Side-chain requirements for an antibody Fv against a Pirellulaceae oxidoreductase

The site on this Pirellulaceae oxidoreductase, whose sequence may represent a single domain, posed a problem of mixed chemistry. Charged, hydroxyl-bearing and aromatic groups lay close together, so a binder had to cover nonpolar surface while replacing the water stripped from polar atoms. All structures and binding effects described here were computed, and none is an experimental finding.

Target: MNSLQLRSATRERNRCSYWDYYVDDRRLADVLDVGDFIPPIGWLGSVTELHFLSMLLRAADGDLSGNRAPLFVCAECADYGCGVLSCNIDRTYEGIVWRDFGMQTDYDDELIVDDRYRDRIYTFDPTEYYRTFSGHYDLAKSGG

Starting Fv: VH: QVQLQQSGAELVRPGTSVKISCKASGYDFTLLIIGWVKQRPGHGLEWIGDIDNNDGKTNYNEKFKGKATLTADTSSSTAYMQLSSLTSEDSAVYFCATIVKGETYWGQGTTLTVSS VL: DIQMTQSSSSFSVSLGDRTTITCKASEDISNKLAWFQQKPGNAPRLLISGATTLATGVPSRFSGSGSGKDYTLSITSLQTEDVATYYCQQLSKLPFTFGGGTKLEIK

Computed backbone of the complex, before any changes:
Amino acid sequence: MNSLQLRSATRERNRCSYWDYYVDDRRLADVLDVGDFIPPIGWLGSVTELHFLSMLLRAADGDLSGNRAPLFVCAECADYGCGVLSCNIDRTYEGIVWRDFGMQTDYDDELIVDDRYRDRIYTFDPTEYYRTFSGHYDLAKSGG
Amino acid sequence: QVQLQQSGAELVRPGTSVKISCKASGYDFTLLIIGWVKQRPGHGLEWIGDIDNNDGKTNYNEKFKGKATLTADTSSSTAYMQLSSLTSEDSAVYFCATIVKGETYWGQGTTLTVSS
Amino acid sequence: DIQMTQSSSSFSVSLGDRTTITCKASEDISNKLAWFQQKPGNAPRLLISGATTLATGVPSRFSGSGSGKDYTLSITSLQTEDVATYYCQQLSKLPFTFGGGTKLEIK
Repeated sequence: MNSLQLRSATRERNRCSYWDYYVDDRRLADVLDVGDFIPPIGWLGSVTELHFLSMLLRAADGDLSGNRAPLFVCAECADYGCGVLSCNIDRTYEGIVWRDFGMQTDYDDELIVDDRYRDRIYTFDPTEYYRTFSGHYDLAKSGG
Repeated sequence: QVQLQQSGAELVRPGTSVKISCKASGYDFTLLIIGWVKQRPGHGLEWIGDIDNNDGKTNYNEKFKGKATLTADTSSSTAYMQLSSLTSEDSAVYFCATIVKGETYWGQGTTLTVSS
Repeated sequence: DIQMTQSSSSFSVSLGDRTTITCKASEDISNKLAWFQQKPGNAPRLLISGATTLATGVPSRFSGSGSGKDYTLSITSLQTEDVATYYCQQLSKLPFTFGGGTKLEIK
């Protein structure tokens, strides 16, 4: 069972404050080497952020081809046309599973997988997972 | 800790339907996947299917498609299995079960007797 | 469907002895295997998850091993309360099938 936390971070290039994924106490962006893409949490307007969080909570279908959820988006605009690192989010008897990581856009069905993403699977405790993202959903909903 | 409490024994006639309940407590019901298992004497354990209480999505063993229908009621924290078109082959003990943090928890079982 | 085969339907063992129960899957299940103990009139009880992980409250005389298709439940120093039927279950691929059970008796 992997651990999951969101930790506050600042992107130096534009001084954007956001919430970053930490899996097993390691920054997921570093583990996956996602470059300048950041999680869509803590820096977008309330409506947009709630939609992203709904996909992470599995309360909405994924926006991307294959019913996939965005994990990291363009730090300038969050437009899927600029590229998005996505995954499948599944509920199994083991827990909430993030798998099949890849880079894609919203204008075709191509999914780009390389050695950074290949065969990575994370399994989270459902109580911890839902508590984490529901807390941030409530924060975003209250304007906070 | 999770507890699963099943409805009581049923004695029913062939060709009818029955609905067995499984009430969960001690855990958030919406975070559970409830599985169902059939046990006939001398036949061991058979996995029937499961339901994700969060969205109602089901998986069925092909053997039980058309026989079993799984549902969940979040307002009562209760999962249900309906068995239809009952025959003597459906006489068994039925269990609900769930897995929380790698540990399997079982209901106490519901005995169904289909008697002509 | 993945078929789960247990080595014997029953056998007798002396108190205090070590015994093993085997379970063979028809394809690789990647350690996604659970062992259950069931006594007459009761629900099954989890003993081992993930092929090797001892469940909470289960005595340390129980252990699980194996990989791929071949899995083993071991009971050291058999006790009277260990008289039961033992089932394996694979959790790798739907439908999540059980072995046929192994009834353990004391002689």

Residues were numbered sequentially along each chain, not by an antibody convention. Each step was compared with the baseline, the best design up to that point.

Step 1. The heavy-chain L32Y+T104E variant was a keeper, predicted to bind better, and became the baseline. In CDR-H1, Leu32 had only grazed target Arg91, whereas Tyr32 hydrogen-bonded to target Asp125 and Thr127 and lay against Pro126. A ring tipped with a hydroxyl plausibly suited this partly polar helix start. In CDR-H3, Glu104 formed a hydrogen bond to target Tyr93, where Thr104 had made no lasting contact. The pose also shifted: heavy-chain Asp52 gained a salt bridge to target Arg91, while the bridges to target Arg58 and the bond from heavy-chain Tyr27 to target Thr127 were lost. Neither edit could be credited alone.

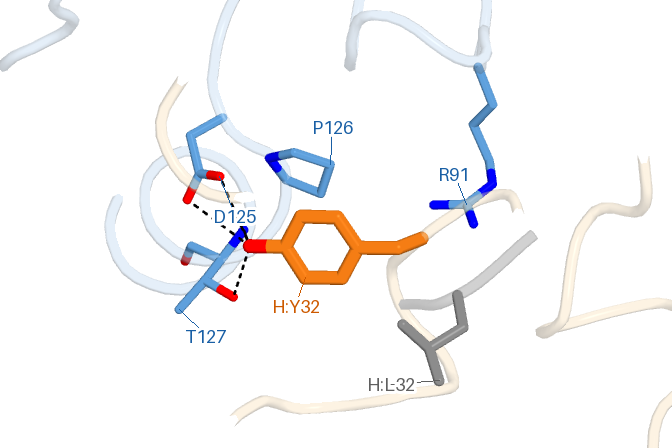
Heavy-chain L32Y beside target Arg91, Asp125, Pro126 and Thr127, with the old side chain gray, the new one orange and target residues blue. Throughout, dashed lines are the polar contacts of just the one model drawn; the description keeps to bonds found in a majority of the models.

Step 2. For heavy-chain I33E + light-chain F96V, the predicted binding outlook was strongly negative. Ile33 had rested on target Thr92 and Tyr93, and Phe96 had brushed Tyr93. The variant could not be placed reliably, so its contacts were unknown. Burying a carboxylate in place of a hydrocarbon may have been costly, as may removing the nearby ring.

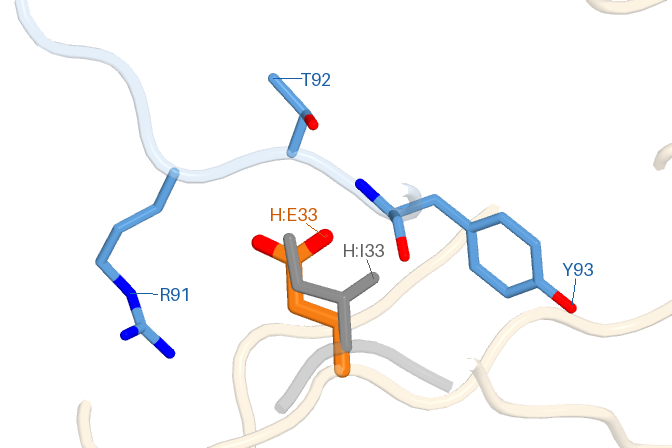
Heavy-chain I33E, laid onto the baseline pose, with target Arg91, Thr92 and Tyr93.

Step 3. Consider heavy-chain T98F + light-chain K32L, which greatly worsened predicted binding. Thr98 had bonded through its backbone to target Tyr93, and Lys32 had only skimmed target Thr123. No dependable pose emerged. A bulky ring might have disturbed the base of CDR-H3, although the edits were not separated.

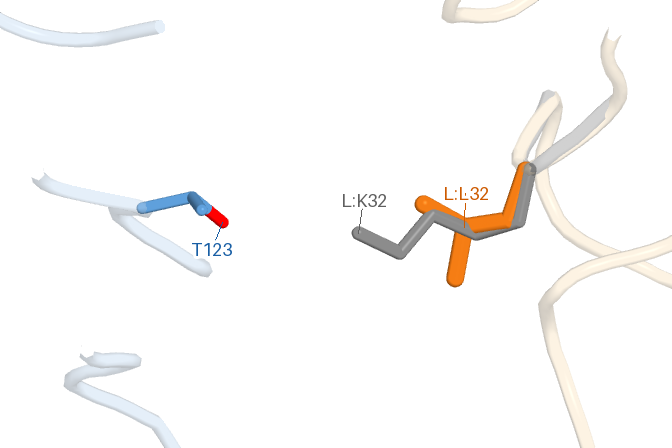
Light-chain K32L, laid onto the baseline pose, with target Thr123.

Step 4. The heavy-chain G35S+N54L variant was predicted to bind better and was carried forward. Gly35 had scarcely reached target Tyr93, but Ser35 touched it and formed a hydrogen bond. In CDR-H2, Leu54 settled against target Arg91, which Asn54 had only grazed. Arginine has a hydrocarbon stem that leucine can cover, so either new contact could have helped.

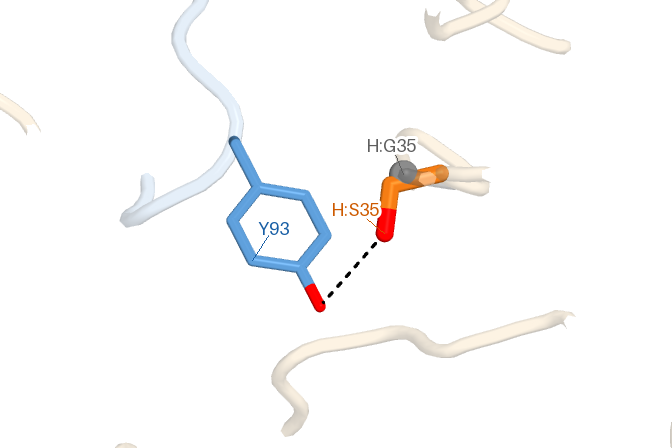
Heavy-chain G35S with target Tyr93.

Step 5. The computed binding outlook for heavy-chain L31F+T98A was sharply negative. Like Leu31, Phe31 bonded through its backbone to target Arg91 and lay against Pro126, Thr127 and Tyr130. Ala98 likewise kept the backbone bond to target Tyr93. The contacts did not explain the loss.

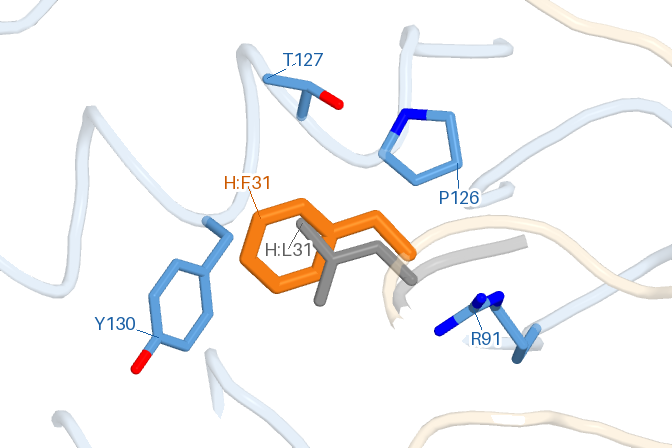
Heavy-chain L31F with target Arg91, Pro126, Thr127 and Tyr130.

Step 6. Heavy-chain Y32T+K101E made predicted binding much worse. Tyr32 had engaged target Asp125 through Thr127, and Lys101 in CDR-H3 had lain against Asp125 and bonded to it through the backbone. The new complex was too uncertain to interpret. Threonine was probably too short to replace tyrosine, and glutamate may have repelled the aspartate.

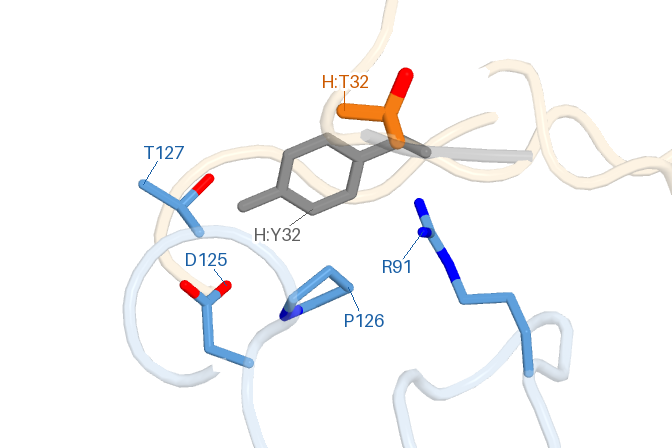
Heavy-chain Y32T with target Arg91, Asp125, Pro126 and Thr127.

Step 7. The heavy-chain L31Y+Y32W+A97W variant was dropped, with far poorer predicted binding. Leu31 and Tyr32 had covered the target helix around Pro126, while Ala97 had just reached target Tyr93. No reliable placement was found. Every edit added bulk, which suggested crowding, and tryptophan also lacked the tyrosine hydroxyl.

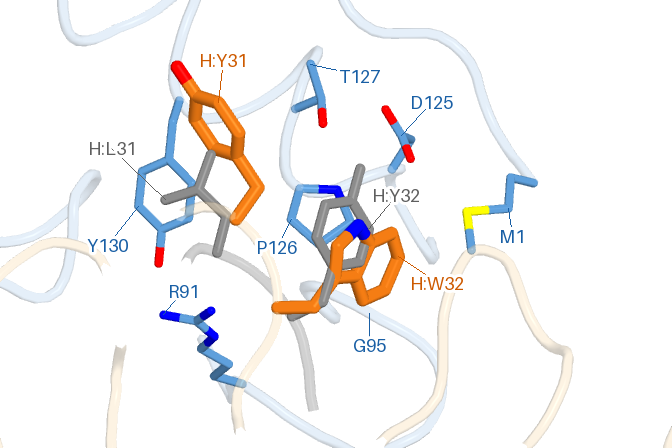
Heavy-chain Y32W and L31Y with target Met1, Arg91, Gly95, Asp125, Pro126, Thr127 and Tyr130.

Step 8. For heavy-chain Y32R+S35N, the modelled outlook was again strongly negative. The edits replaced hydrogen-bond partners of target Asp125, Thr127 and Tyr93, and the resulting pose was uncertain. Arginine could in principle have paired with Asp125, but it may have matched the neighboring proline less well than tyrosine did. Asparagine may also have crowded Tyr93.

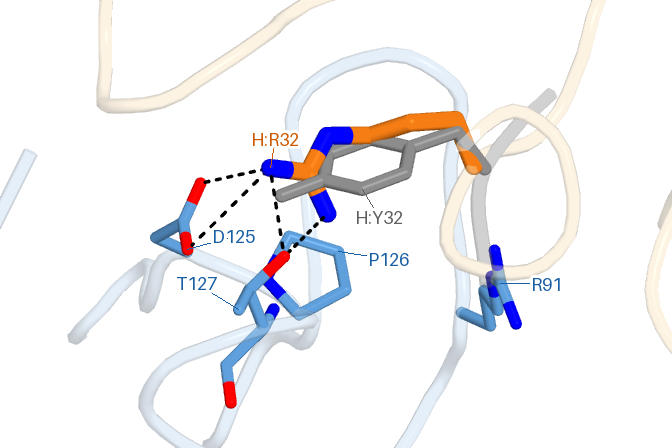
Heavy-chain Y32R with target Arg91, Asp125, Pro126 and Thr127.

Step 9. Consider heavy-chain I33F+I34T+S35G, which improved predicted binding and became the baseline. Phe33 spanned target Arg91, Thr92 and Tyr93, extending the reach of Ile33 to the arginine. Thr34 made marginal contact with Tyr93, where Ile34 had made no stable contact, and restoring Gly35 gave up the serine hydrogen bond. Heavy-chain Trp47 and Asp50 now met target Tyr93, and the backbone bond to target Arg91 passed from heavy-chain Leu31 to Thr30. Heavy-chain Ile99 and light-chain Leu91 lost contact with target Glu94. Fuller enclosure of Tyr93 may have outweighed these losses, and Ser35 was evidently dispensable in this combination.

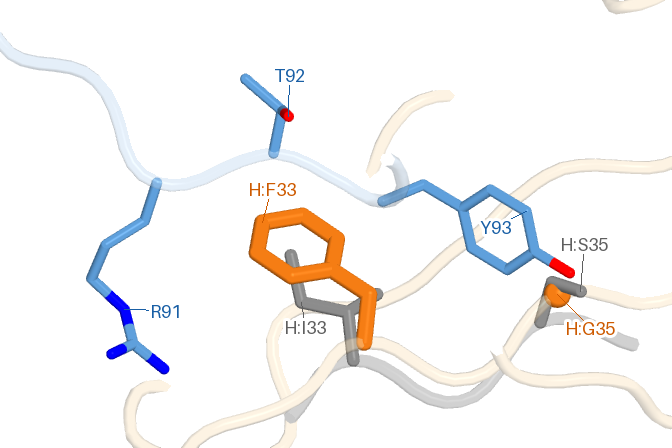
Heavy-chain I33F and S35G with target Arg91, Thr92 and Tyr93.

Step 10. The heavy-chain Y32M+K101T variant was predicted to bind far worse and was set aside. Both original residues had contacted target Asp125, and their replacements yielded no trustworthy pose. Methionine offered neither ring nor hydroxyl, and threonine removed a positive charge near the aspartate, so either could have contributed.

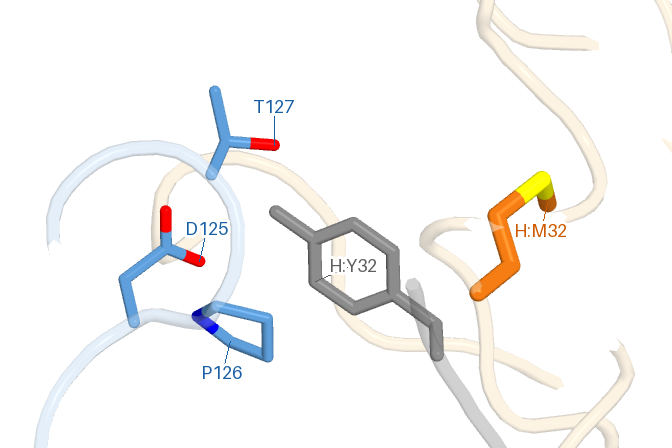
Heavy-chain Y32M, laid onto the baseline pose, with target Asp125, Pro126 and Thr127.

Step 11. For heavy-chain K101R + light-chain K32V+F96Y, the predicted outlook was about neutral, and the baseline stood. Arg101 preserved the contacts of lysine with target Asp125. Light-chain position 32 stayed peripheral, grazing target Glu94 instead of Ile121. Tyr96 kept target Tyr93 but lost Glu94, which light-chain Leu91 picked up. Conserving the charge and the ring apparently left the interface much as it had been.

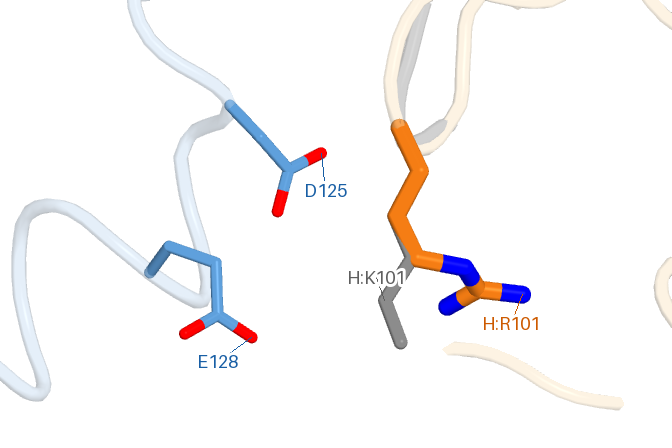
Heavy-chain K101R with target Asp125 and Glu128.

Step 12. Heavy-chain L31Y+Y32L greatly weakened predicted binding. Leu32 still touched target Pro126 but made none of the hydrogen bonds of Tyr32 to Asp125 and Thr127. Tyr31 lost contact with target Thr127 and took over the backbone bond to Arg91 from heavy-chain Thr30. Moving the tyrosine one position along thus failed to reproduce its polar contacts, a likely reason for the decline.

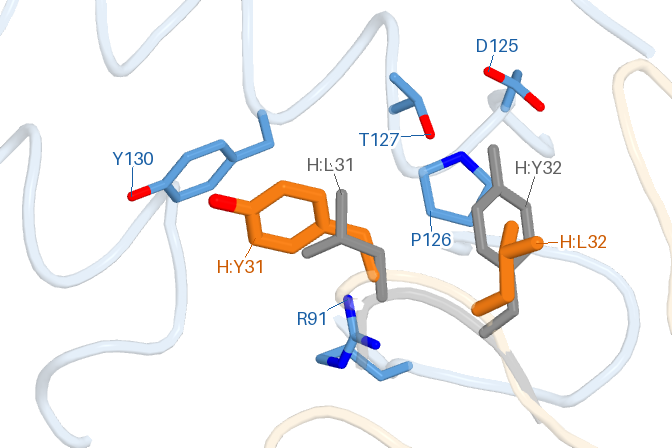
Heavy-chain L31Y and Y32L with target Arg91, Asp125, Pro126, Thr127 and Tyr130.

Step 13. The heavy-chain L31F + light-chain L91V variant was dropped, being predicted to bind worse. Phe31 retained target Tyr130 and gained a backbone bond to Arg91, but lost Pro126 and Thr127. Heavy-chain Tyr32 also lost its bond to the target Thr127 backbone. Val91 in CDR-L3 no longer lay against target Tyr93, nor did heavy-chain Trp47. Looser packing at either patch could have been responsible.

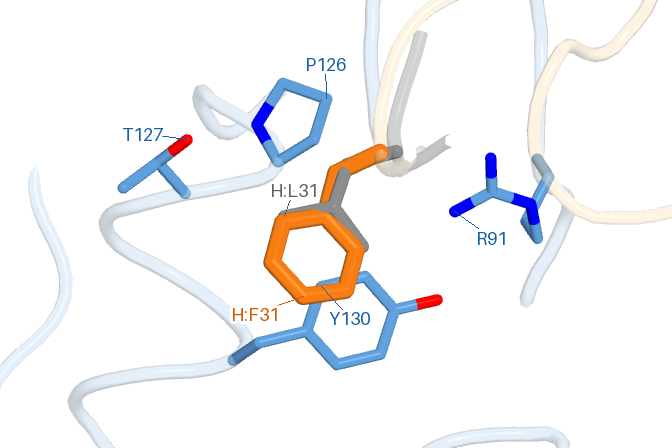
Heavy-chain L31F with target Arg91, Pro126, Thr127 and Tyr130.

Step 14. The computed outlook for heavy-chain Y32N+F33V+V100P was strongly negative. Tyr32 and Phe33 had covered the target's Asp125–Thr127 and Arg91–Tyr93 segments, while Val100 had only brushed Asp125. The variant had no well-defined pose. Losing both rings probably removed much of the fit, and proline may have strained CDR-H3.

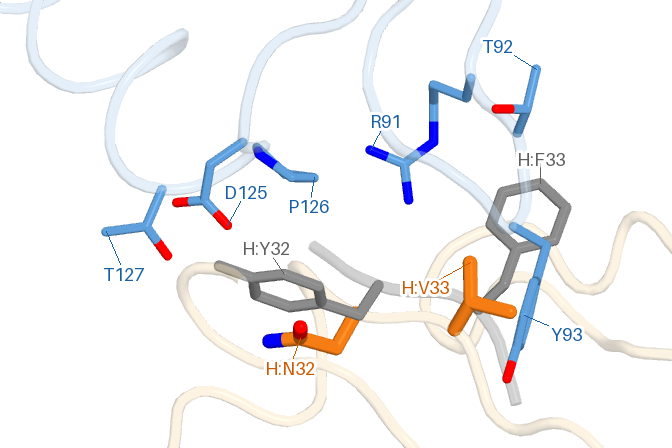
Heavy-chain Y32N and F33V, laid onto the baseline pose, with target Arg91, Thr92, Tyr93, Asp125, Pro126 and Thr127.

The best design overall came from step 9 and carried heavy-chain L32Y+I33F+I34T+N54L+T104E, with the light chain unchanged. It was predicted to bind far better than the starting Fv, and its interface was modelled with confidence.

Final Fv: VH: QVQLQQSGAELVRPGTSVKISCKASGYDFTLYFTGWVKQRPGHGLEWIGDIDNLDGKTNYNEKFKGKATLTADTSSSTAYMQLSSLTSEDSAVYFCATIVKGEEYWGQGTTLTVSS VL: DIQMTQSSSSFSVSLGDRTTITCKASEDISNKLAWFQQKPGNAPRLLISGATTLATGVPSRFSGSGSGKDYTLSITSLQTEDVATYYCQQLSKLPFTFGGGTKLEIK

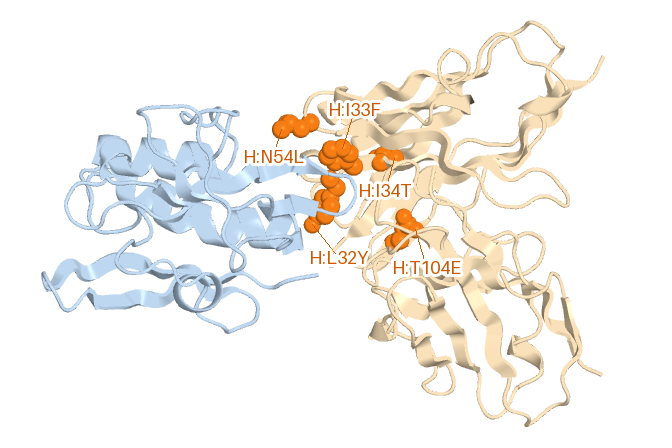
The whole final complex, with the target pale blue, the binder pale orange and side chains that differ from the start as orange spheres.

The predictions favored a binder that held two target patches together. At Asp125–Tyr130, they favored heavy-chain Tyr32 for its ring and hydroxyl, Leu31 against the helix, and lysine or arginine at position 101 beside the aspartate. At target Arg91–Tyr93, they favored heavy-chain Phe33 across the segment, with Asp52 and Leu54 meeting the charge and stem of the arginine. Target Tyr93 was best surrounded by nonpolar side chains, including heavy-chain Trp47 and Ile99 and light-chain Leu91 and Phe96, with hydrogen bonds from heavy-chain Glu104 and the Thr98 backbone.

The predictions disfavored every variant that replaced heavy-chain Tyr32 or Thr98, put an aromatic residue at heavy-chain position 31, placed glutamate or valine at heavy-chain position 33, or shrank light-chain Leu91 or Phe96. Because edits were always combined, these preferences remained inferences rather than isolated effects.